# A nanobody against a CMP/dCMP-type deaminase domain protein

Our target is a protein containing a CMP/dCMP-type deaminase domain. The site we are looking at is mostly helical, with lysines interspersed among hydrophobic side chains.

Here is the target: MNLTKKQIETLKKLMINSAKKGNLANSGMVIGGGRIIATSESLVVTNHNATDHSERMLVEKVCKKYQSHYTPDLTMVTVCQPCLMCLSACSQAGYNKIAYIIPAQKYVDKIPWMSDNTKINVGKTAKTMTDPIEFVQLPQYETEFSKVFEKVMIHHLTK

And here is the starting nanobody: QVQLVESGGGLVQPGGSLRLSCAASGFDFSDYLLNWYRQVPGQGLEWVTSIWDEPATFYADSVKGRFTVSRDNPKSTVSLQMNSLKPEDTGVYYCMAFDFEDVLIEHWGQGTQVTVSS

Co-folded model of the target and the binder:
Amino acid sequence: MNLTKKQIETLKKLMINSAKKGNLANSGMVIGGGRIIATSESLVVTNHNATDHSERMLVEKVCKKYQSHYTPDLTMVTVCQPCLMCLSACSQAGYNKIAYIIPAQKYVDKIPWMSDNTKINVGKTAKTMTDPIEFVQLPQYETEFSKVFEKVMIHHLTK
Amino acid sequence: QVQLVESGGGLVQPGGSLRLSCAASGFDFSDYLLNWYRQVPGQGLEWVTSIWDEPATFYADSVKGRFTVSRDNPKSTVSLQMNSLKPEDTGVYYCMAFDFEDVLIEHWGQGTQVTVSS
Repeated sequence: MNLTKKQIETLKKLMINSAKKGNLANSGMVIGGGRIIATSESLVVTNHNATDHSERMLVEKVCKKYQSHYTPDLTMVTVCQPCLMCLSACSQAGYNKIAYIIPAQKYVDKIPWMSDNTKINVGKTAKTMTDPIEFVQLPQYETEFSKVFEKVMIHHLTK
Repeated sequence: QVQLVESGGGLVQPGGSLRLSCAASGFDFSDYLLNWYRQVPGQGLEWVTSIWDEPATFYADSVKGRFTVSRDNPKSTVSLQMNSLKPEDTGVYYCMAFDFEDVLIEHWGQGTQVTVSS
């Protein structure tokens, strides 16, 4: 799966805005029919809500947009690897694919709250769900996005 | 051409204070994340502090409570007030401006020496 230039720029802008507000430098978008359906940044700190991850808020936004609790056959694209909560949110809404750029393992030693549990294989869990979800990394973008992440998250990455 | 120039370094006793300044030419700071880094002898480049344009500030644990970063966007300057200086604060201090709105480019200064010694 390859992202368009506009999709890449949108994800970078949103993850930077998230970090500027004091949140994890994360963002996401929902793609359907090759088009951007919705976008979101992380707002956990901003909204004082532990569940306001980009992915969960995107599931909410898309359900409201289509006036439905079930929006099948959509792709979730995120900067940071989704946690177990966000995988479950996508599953509840009927998404068939989650693509992420930065694996949680890359920074979890410095930012342990970036993943809720490094011992749970979220990708294997996605395959065992009643409606399995394709859970893949986009490694071709990792270096580029990690440079941005490290700049805006530096205060968490140093002791 | 974009340039950053640090000043205010020098020799100071332990427990003393210094104020570093970084002046930009060729651009204004309004869309930049501003940073101080230091090169400590025998160690790599170390992040010291960051300041966003909506004055969120962040500090390395080793300098919290002793250092204060500030910015003056109209004057295109960022400053670092360093109090209660320790010998381990000795190093070359660099300012860096990161464009967070457009091309995501880092601009680095030449550095200014800080020496904390009796």

Residues are numbered sequentially along each chain, with no antibody numbering scheme. Every structure and binding change you will meet is a model's prediction, and none comes from measurement. Each round makes swaps in the current lead, the best design so far, and is compared with it.

## CDR2 and the edge of CDR3

We begin with F58N and E101D. The nanobody's F58, in CDR2, rests against the target's H155, while E101, in CDR3, only grazes target lysines K13 and K20. The pair ranks worse, so we keep the starting design. N58 still reaches H155, and D101 has no lasting contact. Losing an aromatic partner for the histidine may be the cost, but we cannot separate the swaps.

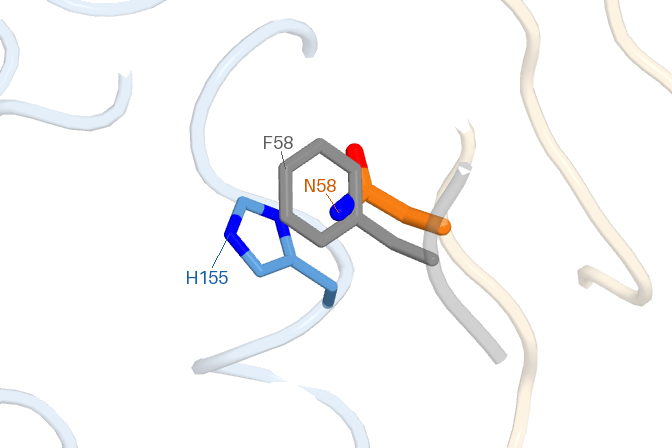
F58N beside H155, with the old side chain in gray, the new one in orange and target residues in blue. Each close-up shows one of several predicted models, with close polar atoms joined by dashes; the description keeps to bonds found in a majority of the models.

Next come W52Y and D53T, both in CDR2. W52 lies across the target's I16, A19, K20 and V152, and D53 forms a salt bridge with K20. The result is a large predicted loss, and the lead stands. No reliable pose emerges, so we can only suspect that changing the ring and removing the charge together unsettles the loop.

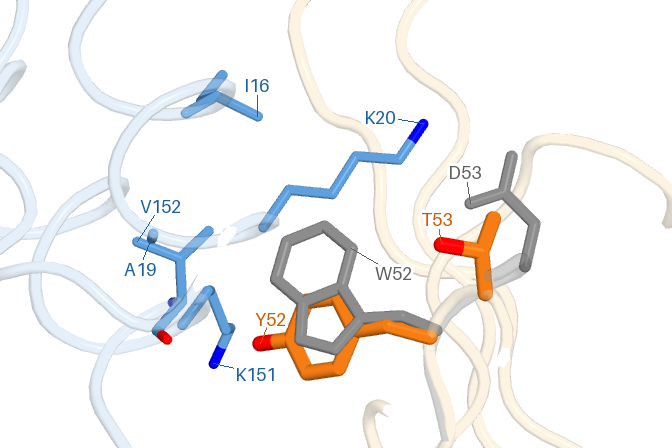
W52Y and D53T laid onto the earlier design's pose, with the target's I16, A19, K20, K151 and V152.

Round three pairs W52F with F58Y, replacing that same broad tryptophan and the ring against the target's H155. This design scores above the current lead and takes its place. The pose shifts: F52 concentrates on K20, and Y58 stays with H155. The nanobody's L33 now meets K20, and D53 trades its salt bridge for packing and a backbone hydrogen bond there. W47 leaves the target's T158, and M96 pulls back from K151. The smaller ring may allow a better seating, though either swap could be responsible.

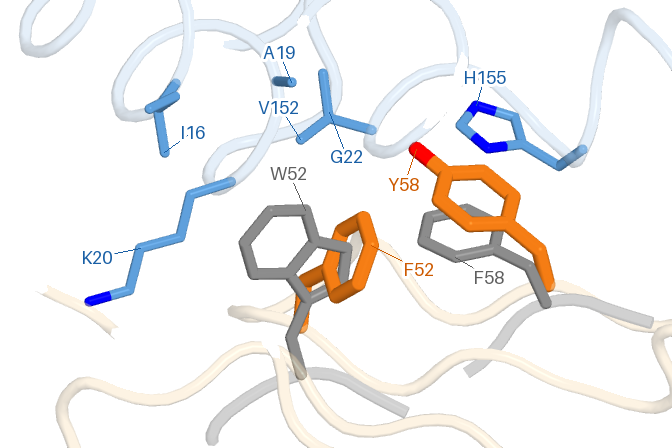
W52F and F58Y, with the target's I16, A19, K20, G22, V152 and H155.

## CDR1 and the base of CDR3

Now take L33F, in CDR1, where the leucine touches the target's K20. Predicted affinity increases, and we carry F33 forward. Its ring reaches I16 as well as K20. Elsewhere, D53 recovers its salt bridge, F98 meets the target's V152, and F100 packs on I16. Lysine has a long hydrocarbon stem beneath its charge, and a broader side chain probably fills the space between that stem and the isoleucine better.

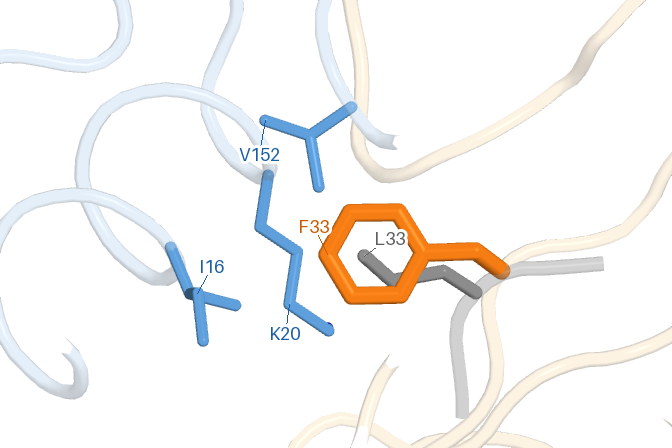
L33F among the target's I16, K20 and V152.

At the base of CDR3 we try M96R. The methionine by now just brushes the target's K151. The variant is far inferior by the score and is set aside. The model cannot place it with confidence. Plausibly, a bulky positive charge is unwelcome so close to a lysine.

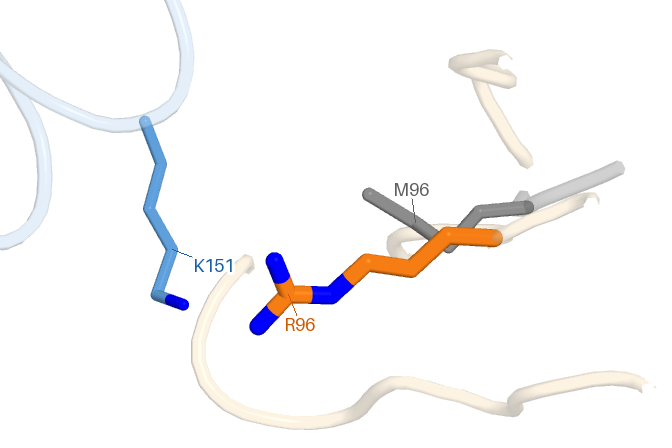
M96R near the target's K151.

## The aromatic rings of CDR2 and CDR3

Round six combines Y58F and F100V. Y58 sits on the target's H155, and F100, in CDR3, covers I16 and N17. The score is essentially unchanged, so the lead stays. F58 keeps H155, V100 touches I16 and K20, and the nanobody's F33 and F52 pick up V152 and H155, respectively. Unless the swaps offset each other, the hydroxyl at 58 and the full ring at 100 both look dispensable here.

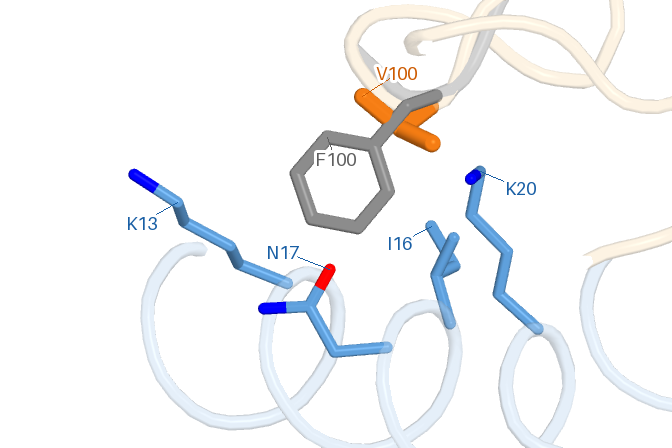
F100V, with the target's K13, I16, N17 and K20.

Within CDR3, we turn to F98Y and E101F. F98 lies against the target's K151 and V152, while E101 hardly reaches K13. We get a predicted gain, and both swaps enter the current lead. Y98 preserves the packing and adds a hydrogen bond to the backbone of K151, whereas F101 makes no persistent contact. Tyrosine's hydroxyl is the tempting explanation, but an indirect contribution from F101 remains possible.

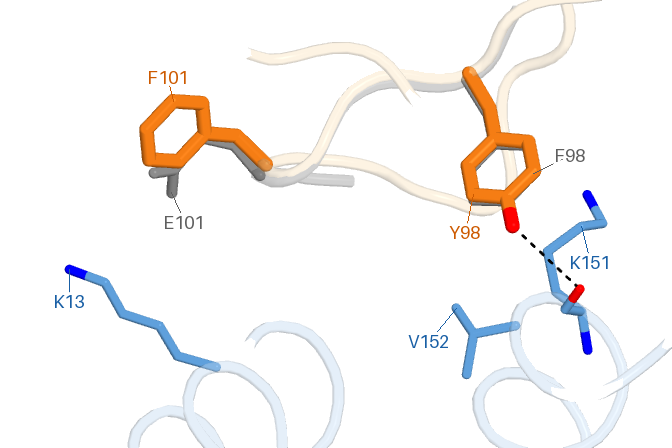
F98Y and E101F, with the target's K13, K151 and V152.

## Beside I154 and K147

The next swap is S50N, in CDR2, where the small serine scarcely touches the target's I154. It ranks far worse and is dropped. Yet N50 makes a hydrogen bond to H155, and F52 gains contact with A19 and H155. Meanwhile, the nanobody's S30 loses its backbone hydrogen bond to K20. The larger side chain may nudge the interface out of register, so a new hydrogen bond need not mean a better design.

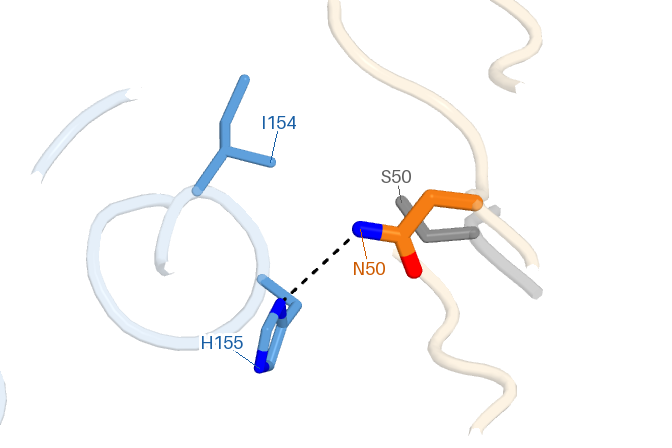
S50N beside the target's I154 and H155.

Consider D102N with L104D, in CDR3. D102 has no regular partner on the target, and L104 leans on K147. This variant scores far below the current lead, which we keep. N102 remains unengaged, and D104 merely skims K151. The framework's D61 also loses its backbone hydrogen bond with the target's K159. You might expect an acid to suit these lysines, but it forms no salt bridge to replace the leucine's packing.

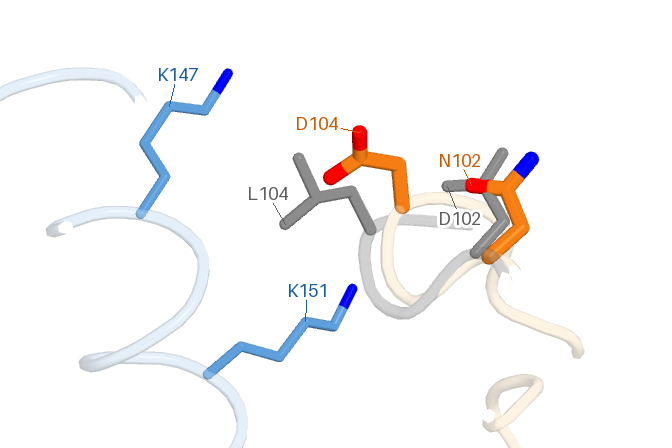
L104D and D102N, with the target's K147 and K151.

## Along the helix from K13 to K20

Round ten is F100A. In the current lead, this phenylalanine spans the target's K13, I16 and N17. Predicted affinity decreases sharply, and F100 stays. The alanine variant has no dependable pose. Since valine was tolerated in an earlier pairing, the likely requirement is some hydrophobic bulk, more than a methyl group supplies.

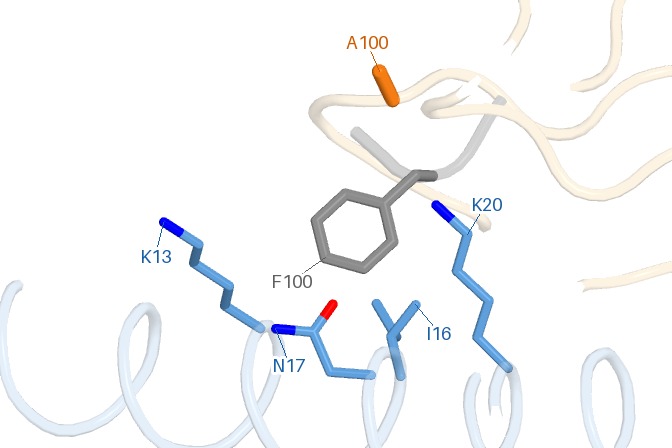
F100A, with the target's K13, I16, N17 and K20.

Then we have D53S. The aspartate holds the target's K20 through packing, a salt bridge and a hydrogen bond between backbones. By the score, the variant is far inferior, and we leave it behind. S53 is only just in touch with K20. In this otherwise unchanged loop, serine apparently cannot maintain the hold on that lysine.

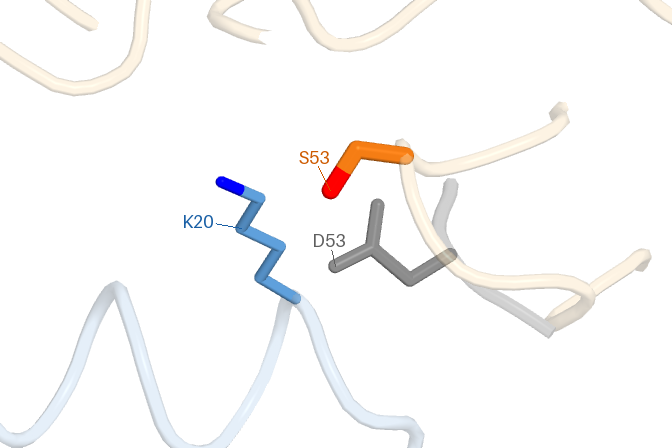
D53S beside the target's K20.

What about D53S and F100A together? These replace the acid on the target's K20 and the ring over K13, I16 and N17. The predicted loss is again large, and the lead is unchanged. The model settles on no trustworthy arrangement, consistent with weakening both ends of the contact along this helix.

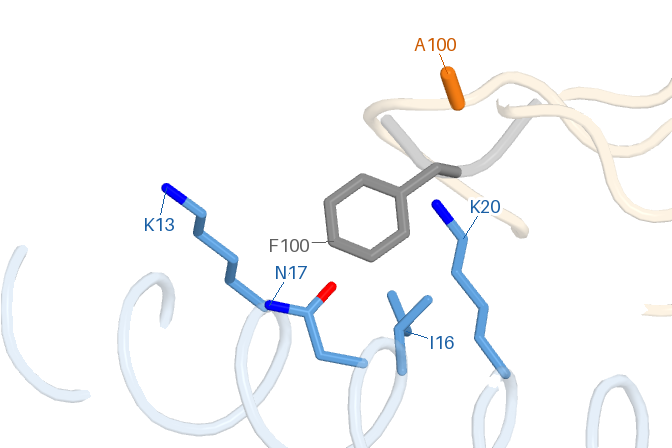
F100A, with the target's K13, I16, N17 and K20.

## Around K151 and its neighbors

Now L104D comes alone, replacing the leucine that rests on the target's K147. It ranks far worse than the current lead and goes no further. D104 again only grazes K151, and the nanobody's F100 loses K13. So this swap can do the damage without D102N, probably because a short carboxylate cannot replace nonpolar contact with the lysine's stem.

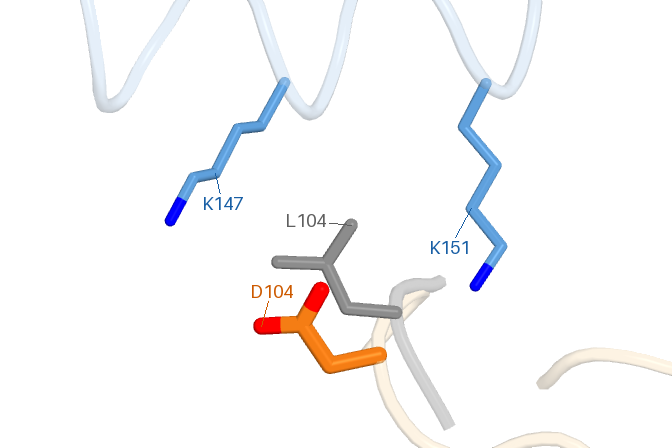
L104D near the target's K147 and K151.

With Y98L, we change the tyrosine that packs against the target's K151 and V152 and hydrogen-bonds to the K151 backbone. Predicted affinity decreases, so we retain Y98. Leucine keeps the K151 packing but loses V152 and the hydrogen bond. Although F33 picks up V152, F100 lets go of K13, and the nanobody's V103 loses its backbone hydrogen bond to K151. Tyrosine seems to help organize CDR3, though this swap cannot distinguish ring from hydroxyl.

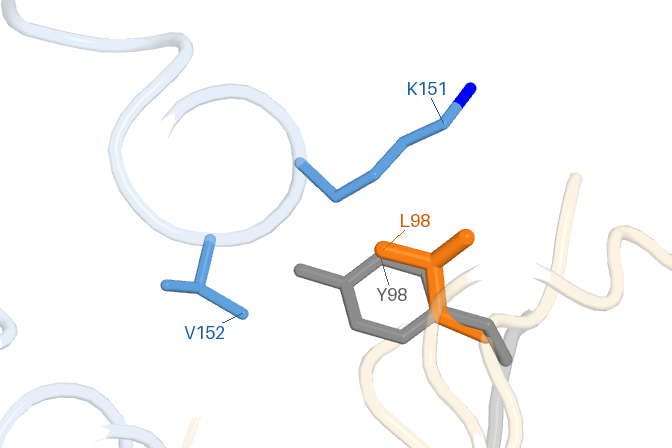
Y98L against the target's K151 and V152.

We return to the serine at the edge of the target's I154 with S50R. The design scores far below the lead and is not kept. No convincing pose is found. Arginine's charge may hurt, but neutral asparagine also fared badly, so limited room is the simpler inference.

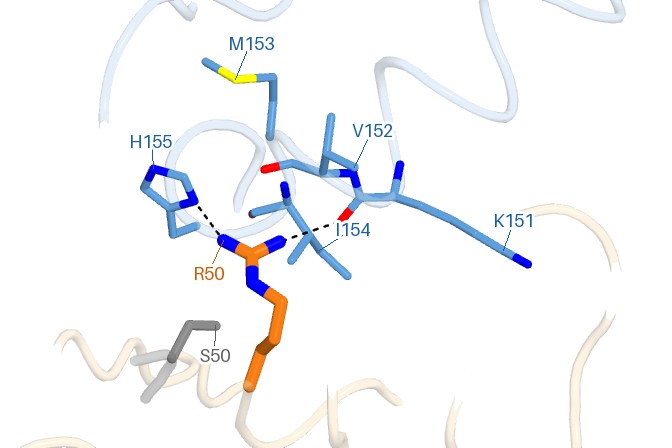
S50R, with the target's K151, V152, M153, I154 and H155.

## The loop over K20

Round sixteen joins D53S to P55A. D53 is the salt-bridge partner of the target's K20, while P55, further along CDR2, lightly touches K21 and V45. The variant ranks about level with the current lead, which stays in place. S53 packs on K20 and hydrogen-bonds to its backbone, A55 skims K21 and G22, and F52 moves from K20 to V152. Removing the proline may free the loop to accommodate serine. The salt bridge, then, appears replaceable in the right setting.

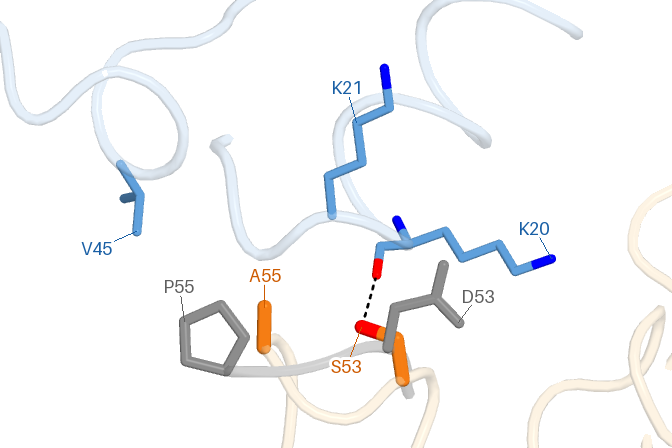
D53S and P55A, with the target's K20, K21 and V45.

Now pair D53S with L104D, changing the residues that meet the target's K20 and K147. We see a large predicted loss, and neither swap is adopted. S53 hydrogen-bonds to the K20 backbone without packing there, and D104 hardly reaches K151. F33 and F52 gain V152, but the nanobody's D61 loses its hold on K159. Those new contacts apparently cannot offset swaps that were each costly alone.

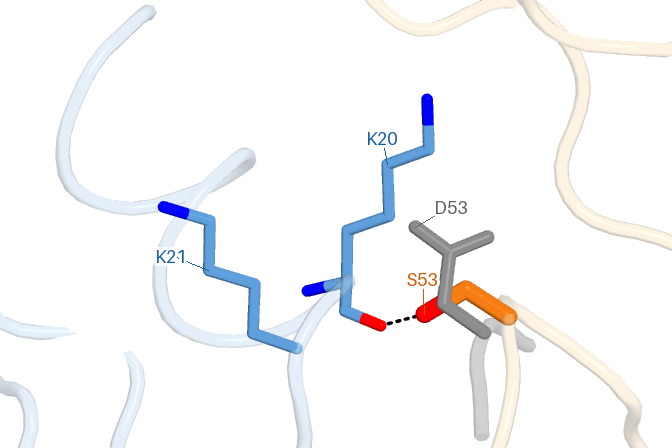
D53S beside the target's K20 and K21.

## The whole interface

The best design is the lead from round seven, carrying L33F, W52F, F58Y, F98Y and E101F. It ranks far better than the start, and its modelled interface is confident.

Its sequence is: QVQLVESGGGLVQPGGSLRLSCAASGFDFSDYFLNWYRQVPGQGLEWVTSIFDEPATYYADSVKGRFTVSRDNPKSTVSLQMNSLKPEDTGVYYCMAYDFFDVLIEHWGQGTQVTVSS

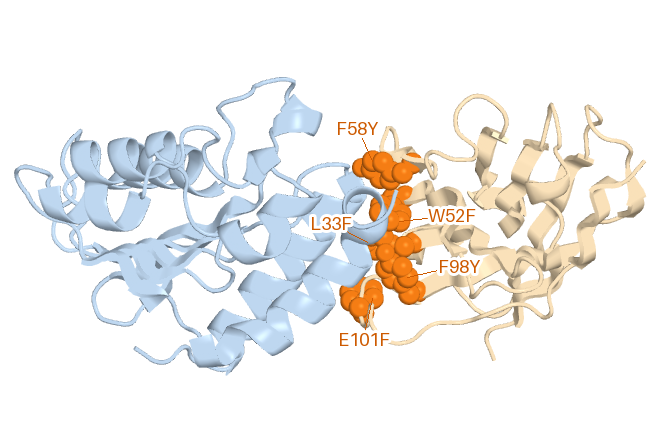
The final complex, with the target in pale blue, the nanobody in pale orange and the side chains that differ from the start as orange spheres.

So what does this target want? Around its I16 and K20, the predictions favor hydrophobic cover: phenylalanine over leucine at nanobody position 33, and a substantial nonpolar side chain at 100. Phenylalanine at 52 fits here too, though it arrived with another swap. Aspartate at 53 is the favored partner for K20, with serine keeping pace only alongside P55A.

Around the target's K151, the predictions favor tyrosine at 98, which offers both packing and a hydrogen bond, and leucine at 104 against K147. The target's H155 accepts either tyrosine or phenylalanine at 58. The nanobody's V103 and E106 also engage K151, and framework residues Y37, W47 and D61 meet I154, H155 and K159, but these positions remain untested.

The predictions argue against enlarging S50, putting arginine at 96, shrinking 100 to alanine or placing aspartate at 104. On this lysine-rich surface, they favor packing against the lysine stems, with acids only where they can reach a charged partner.